Q: The target is a bacterial DUF4325 domain-containing protein: MNTIIISQFSNEAASKTKGLILREHIEKFLSANEECITVDFKGITRFASPFFNNSFSALALIYGFSVIRSIHLINIDEVGRMTYETSLSNAEMVSDHPEQINQINQIIENTPKKVML

The starting minibinder is: SREKEEFRELYLRALRLFFAIVVLRHDEGDSPLFYRFNEAIVRGDVEEIRRLLSDPEIWRYLRDNFDPEDEDFRNLVRLLRGIRDNPEIRELLQ

Folding the sequences together gives this model.
């Protein structure tokens, strides 16, 4: 069983530092082609995007979103799951649409005047 | 109209893209207000975005936690100011 228990190394899922630690744990399994990875959030009640940006989302950009979404998250509350999904959605947007920057610049340039900094 | 819906879709897509670029590259602290803001942008919830942009705490958070010289951050701020300050943009996003 390939289970990573966050409470063994952190009391929160909010910081970049702890996100990088989780990334290292997950990446060890991924680089060994291990399947059925589980991350256990038991006892974790603080969540913020830096944790997920620097763990699941960083790995999704490298290994693919399908692989990372196959990781089982257990004992995670609604806030934690929403934070996870928000982080992955942001990374997916960046990964899928780098060429849209030109289209977006056209939208900005054609935006009605009175847009100010 | 179809043209208004296309503008709204493209504007919100641009907002979400620059937000995603900025958030993934910057280390930000734990902030319940920023979490609400993040969720509103991901959902494209224009009314919630507008409510949050009325709160000076959002602007203080953005100023204090992100690099003003980052071109992607400047583009994000330009789009957010469009929603806050430009009546033509607000009308098109309804």
């Amino acid at each position: 069983m390939n289970t990573i228990i966050i409470s063994q190394f952190s009391n929160e899922a909010a910081s970049k530092t702890k996100g990088l630690i989780l990334r290292e744990h997950i990446e060890k399994f991924l680089s060994a082609n291990e399947e059925c990875i589980t991350v256990d959030f038991k006892g974790i009640t603080r969540f913020a995007s830096p944790f997920f940006n620097n763990s699941f989302s960083a790995l999704a950009l490298i290994y693919g979103f399908s692989v990372i979404r196959s990781i089982h998250l257990i004992n995670i509350d609604e806030v934690g799951r929403m934070t996870y999904e928000t982080s992955l959605s942001n990374a997916e947007m960046v990964s899928d649409h780098p060429e849209q920057i030109n289209q977006i610049n056209q939208i900005i340039e054609n935006t009605p005047k009175k847009v100010m900094l | 109209s179809r043209e208004k819906e296309e503008f709204r879709e493209l504007y919100l897509r641009a907002l979400r893209l620059f937000f995603a670029i900025v958030v993934l590259r910057h280390d930000e602290g734990d902030s319940p207000l920023f979490y609400r803001f993040n969720e509103a942008i991901v959902r494209g919830d224009v009314e919630e975005i507008r409510r949050l942009l009325s709160d000076p705490e959002i602007w203080r958070y953005l100023r204090d936690n992100f690099d003003p010289e980052d071109e992607d951050f400047r583009n994000l701020v330009r789009l957010l100011r469009g929603i806050r300050d430009n009546p033509e943009i607000r009308e098109l996003l309804q």

A: All structures and binding effects discussed here are computed, not measured.

Q: What does changing binder Arg13 to Phe do?

A: Arg13, in helix 1, rests against target Gln100. With Phe, predicted binding is much stronger, and this mutant becomes the template for further substitutions. The ring keeps Gln100 and adds target Met93, His97 and Ile104, while binder Arg16 gains a hydrogen bond to target Asn90. This largely nonpolar patch probably suits an aromatic ring better than a charge.

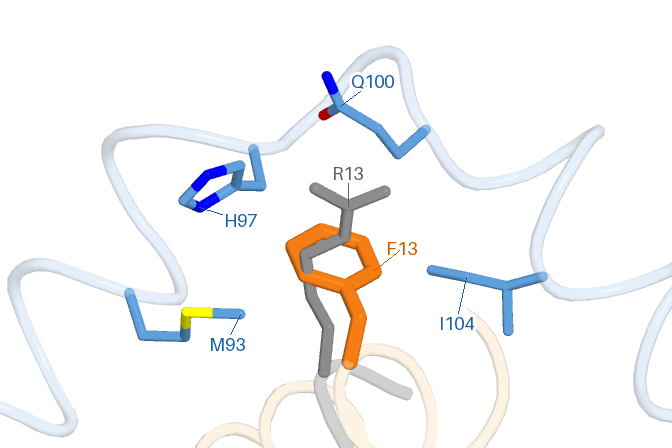
Arg13 to Phe, with the old side chain gray, the new one orange, and target Met93, His97, Gln100 and Ile104 blue. Here and below, any dashes link polar atoms that lie close in one sampled model; only those that persist from model to model count as bonds in the text.

Q: And Arg16 to Ile, in the same helix?

A: Arg16 hydrogen-bonds to target Ser89 and Asn90 and lies against Met93. Predicted affinity decreases sharply. The mutant cannot be placed reliably on the target, perhaps because Ile lacks both the reach and the hydrogen-bond donors of Arg.

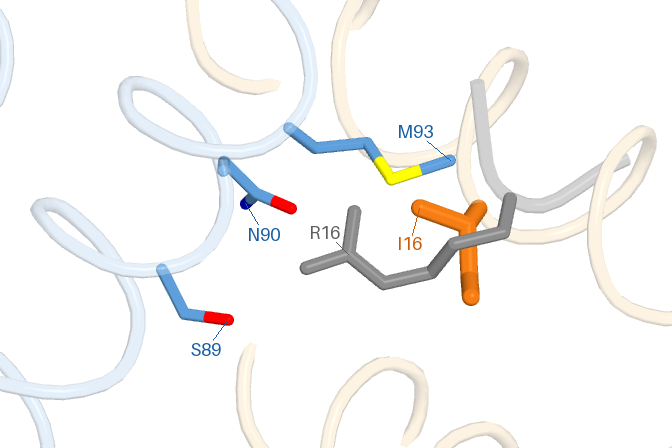
Arg16 to Ile, overlaid on the template's pose, with target Ser89, Asn90 and Met93.

Q: What about Val23 to Thr together with Leu79 to Asn?

A: The backbone of Val23, in helix 1, hydrogen-bonds to target Asn53, and Leu79, in helix 5, contacts target Ile108. The pair is predicted to be very damaging. The binder shifts, Thr23 only grazes target Asn53 and Asn90, and Asn79 has no lasting partner. Losing nonpolar surface may be the cause, but neither substitution can be blamed individually.

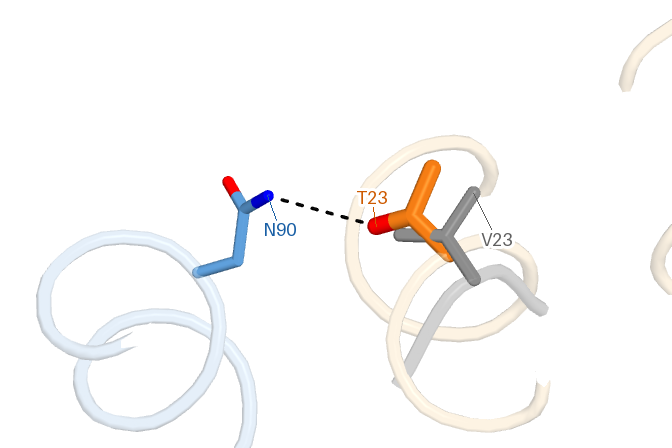
Val23 to Thr, with target Asn90.

Q: How does Glu39 to Gln fare?

A: Glu39, in helix 2, just brushes target Met82 and Thr86. Predicted affinity increases, and the template takes on Gln39. Its contacts are equally light, though binder Tyr35 now meets target Val79. Removing the negative charge may help, but the contacts offer no clear explanation.

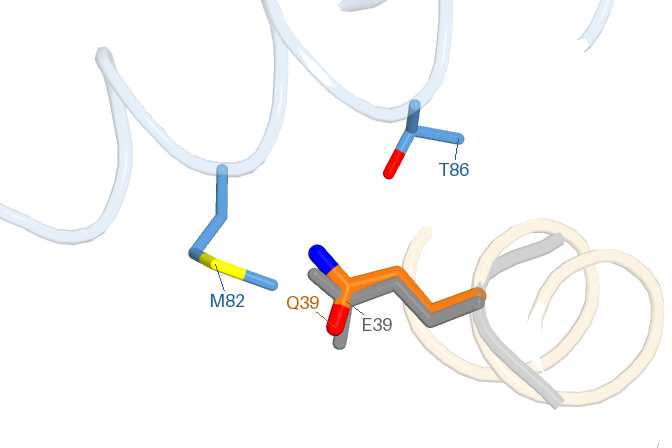
Glu39 to Gln, with target Met82 and Thr86.

Q: What happens with Phe18 to Ile plus Tyr35 to Glu?

A: Phe18, in helix 1, touches target Ile101, Ile104 and Ile108, while Tyr35, in helix 2, touches target Val79 and Thr83. Predicted binding is stronger, so both substitutions join the template. Ile18 retains only Ile104, and Glu35 settles against target Ala48 and Ser49, hydrogen-bonding to the serine's side chain and backbone. Those bonds may outweigh the lost packing, although the effects of the two changes cannot be separated.

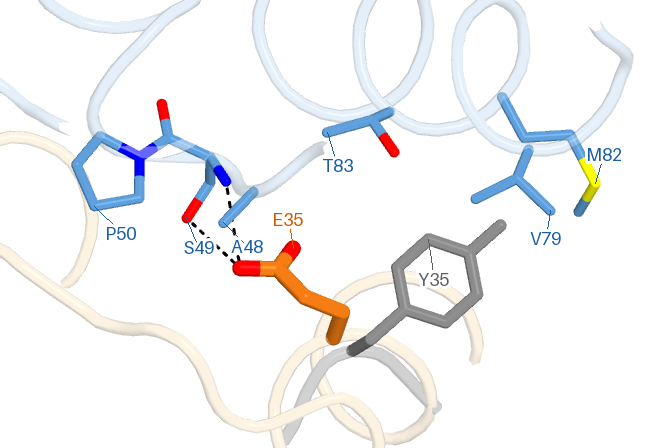
Tyr35 to Glu, with target residues including Ala48, Ser49, Val79 and Thr83.

Q: And Asp27 to Gln?

A: Asp27, in the loop after helix 1, forms a salt bridge with target Lys16. The substitution is predicted to be tolerated, with no gain, so the template stays. Gln27 leans on target Pro50, and binder Glu28 takes over the bridge, which may compensate.

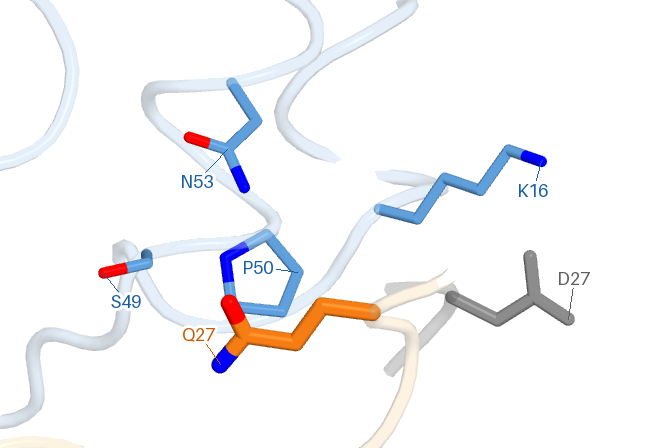
Asp27 to Gln, with target Lys16, Ser49, Pro50 and Asn53.

Q: What about Asp30 to Leu, in that same loop?

A: Asp30 makes a salt bridge with target Arg46. Predicted affinity is far lower with Leu, which merely skims target Ala48 and Ser49. The likely cost is the lost charge pair, which no neighbor restores here.

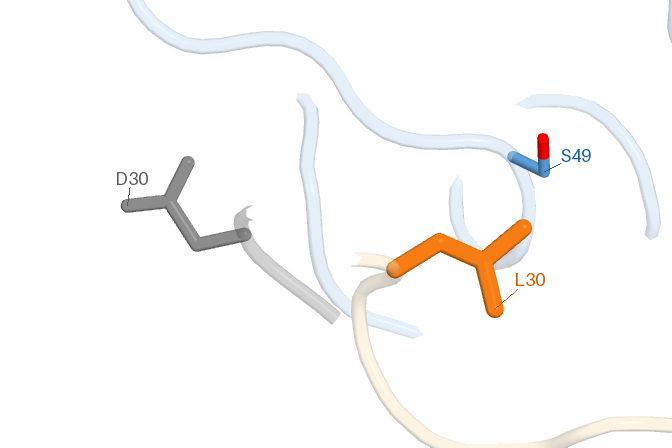
Asp30 to Leu, with the template overlaid on the mutant's pose near target Ser49.

Q: What does Arg25 to Lys do?

A: Arg25, in helix 1, has no consistent contact with the target. Predicted binding is essentially unchanged, and Arg stays. Lys finds no partner either, so a swap that preserves charge presumably matters little here.

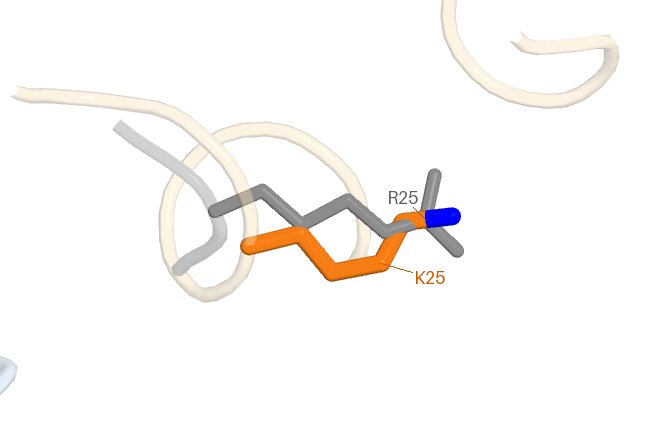
Arg25 to Lys, with no target residue near enough to show.

Q: And Val42 to Tyr?

A: Val42, in helix 2, sits against target Thr86. This substitution is expected to hurt. Tyr keeps that contact and reaches target Ser89 too, but it may be too large to fit comfortably.

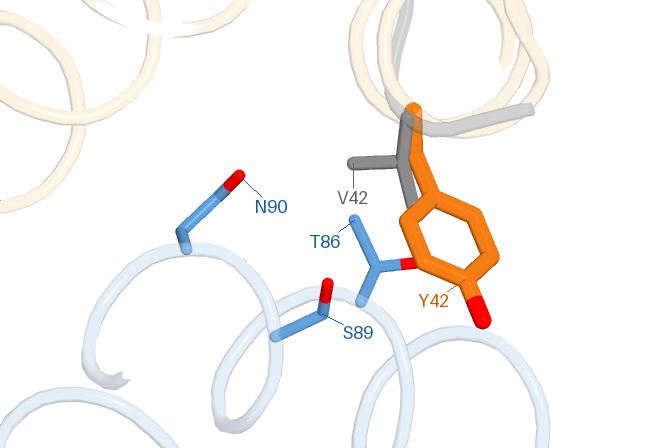
Val42 to Tyr, with target Thr86, Ser89 and Asn90.

Q: How about Val42 to Gln?

A: Compared again with Val resting on target Thr86, predicted binding is weaker. Gln touches target Thr86 and Ser89 and even hydrogen-bonds to the latter. Both replacements add contacts without benefit, suggesting that the site prefers a compact, nonpolar side chain.

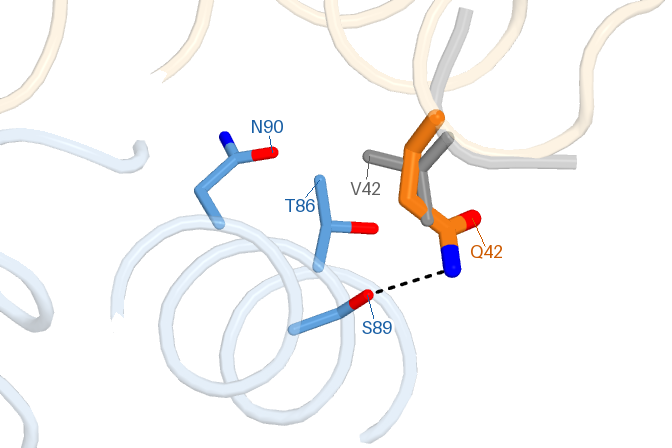
Val42 to Gln, with target Thr86, Ser89 and Asn90.

Q: What comes of Gln39 to Arg?

A: In the current template, Gln39 lies against target Met82 and Thr86. Predicted affinity holds about level, and Gln is retained. Arg touches the same residues, consistent with this position accepting a neutral or positive side chain more readily than Glu.

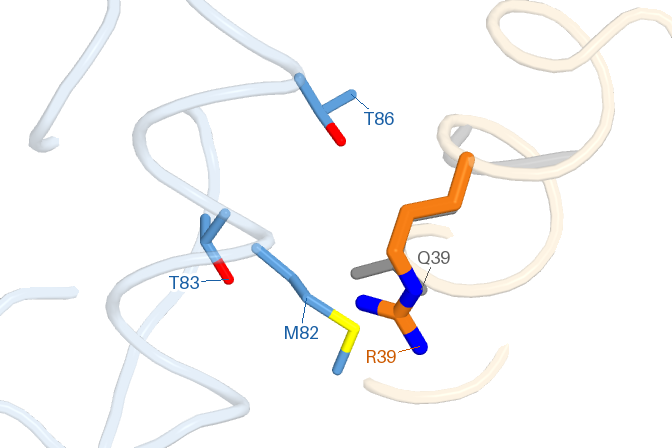
Gln39 to Arg, with target Met82, Thr83 and Thr86.

Q: And Ala20 to Leu combined with Asn75 to Leu?

A: Ala20, in helix 1, nestles against target Asn90 and Met93, and Asn75, in helix 5, hydrogen-bonds to target Asn105. Predicted binding is much weaker, and no dependable bound arrangement emerges. Leu20 may crowd the target helix, and the Leu75 side chain cannot hydrogen-bond; either or both could be responsible.

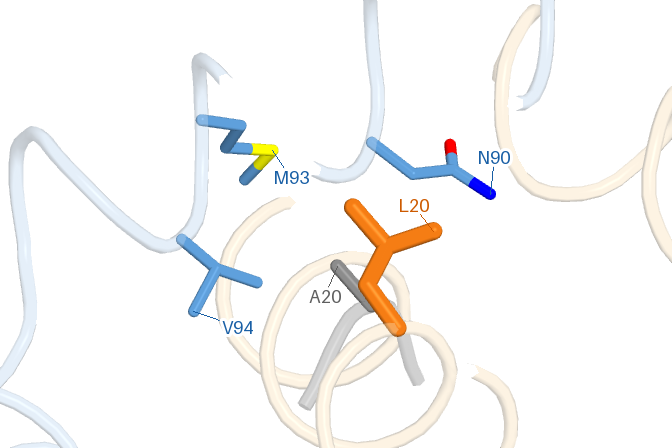
Ala20 to Leu, with target Asn90, Met93 and Val94.

Q: What does Ile18 to Trp do?

A: Ile18 contacts target Ile104. With Trp, predicted affinity is lower. The ring meets target Ile101 and Asn105 instead, while binder Phe7 loses target Pro112 and binder Glu88 loses target Met116. Its bulk may disturb the fit further along this stretch of the target.

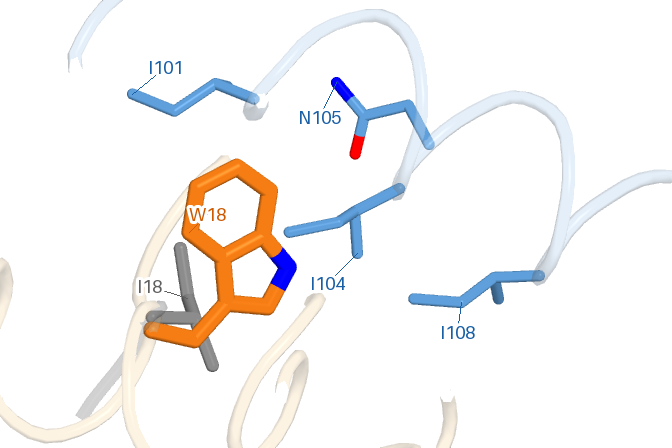
Ile18 to Trp, with target Ile101, Ile104, Asn105 and Ile108.

Q: How does Arg43 to Leu fare?

A: Arg43, in helix 2, makes only glancing contact with target Met82. The change is predicted to be neutral and is not carried forward. Leu has no stable hold on the target, so the position seems peripheral.

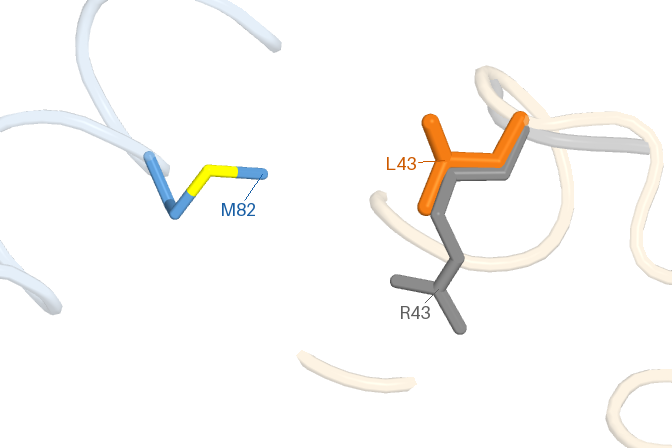
Arg43 to Leu, with target Met82.

Q: And Ala14 to Leu?

A: Ala14, in helix 1, touches target Ile104. Predicted binding is about the same, leaving the template as it is. Leu contacts target Ile107 instead, probably an even trade between nonpolar partners.

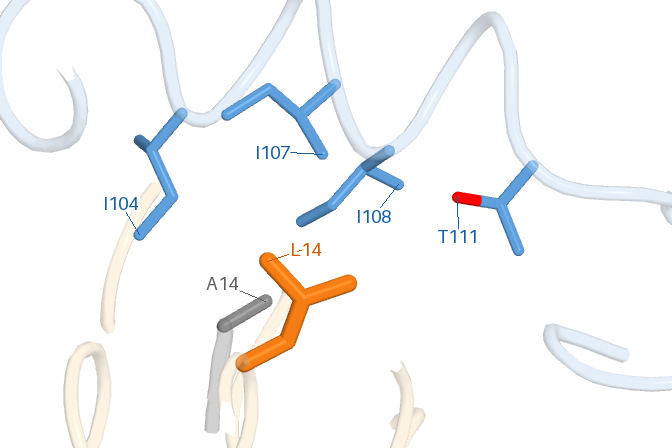
Ala14 to Leu, with target Ile104, Ile107, Ile108 and Thr111.

Q: What about Glu28 to His?

A: Glu28, in the loop after helix 1, lightly brushes target Pro50. Predicted affinity hardly moves, and Glu remains. His makes the same faint contact, suggesting that neither contributes much in this template.

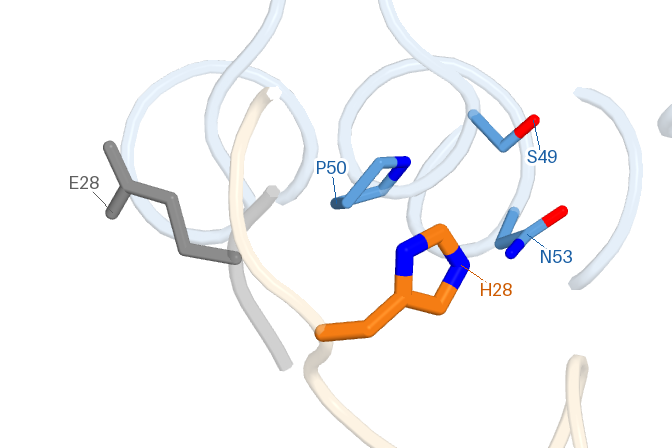
Glu28 to His, with the template overlaid on the mutant's pose near target Ser49, Pro50 and Asn53.

Q: Which design ranks highest overall?

A: It is the template carrying Arg13 to Phe, Phe18 to Ile, Tyr35 to Glu and Glu39 to Gln. Its predicted binding is much stronger than the starting design's, and its interface is modelled with confidence.

Its sequence is: SREKEEFRELYLFALRLIFAIVVLRHDEGDSPLFERFNQAIVRGDVEEIRRLLSDPEIWRYLRDNFDPEDEDFRNLVRLLRGIRDNPEIRELLQ

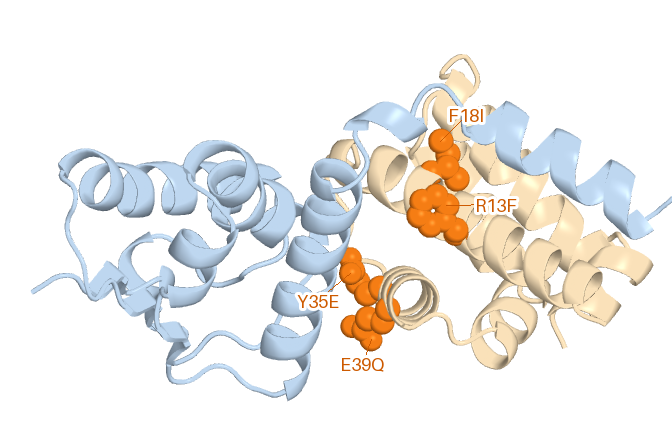
The whole complex, with the target pale blue, the binder pale orange and the side chains that differ from the start as orange spheres.

Q: What does this target want from a binder?

A: The predictions favor nonpolar cover for the target surface from Met93 to Ile108, supplied by an aromatic ring at binder position 13 alongside Leu17, Ile18, Ile21, Leu24 and Leu79. Around it, they favor matched polar partners: binder Arg16 for target Ser89 and Asn90, and binder Asp30 for target Arg46. Binder Glu35, facing target Ser49, is favored in combination with Ile18. In helix 2, they prefer compact Val at 42, and Gln or Arg over Glu at 39.

They argue against trading binder Arg16 or Asp30 for nonpolar residues, and against Trp at 18 or larger side chains at 42. Binder Ala20, Val23, Asn75 and Leu79 look worth keeping, though that evidence comes only from paired substitutions. Binder positions 14, 25, 27, 28 and 43 accept the replacements tried with little change in predicted affinity.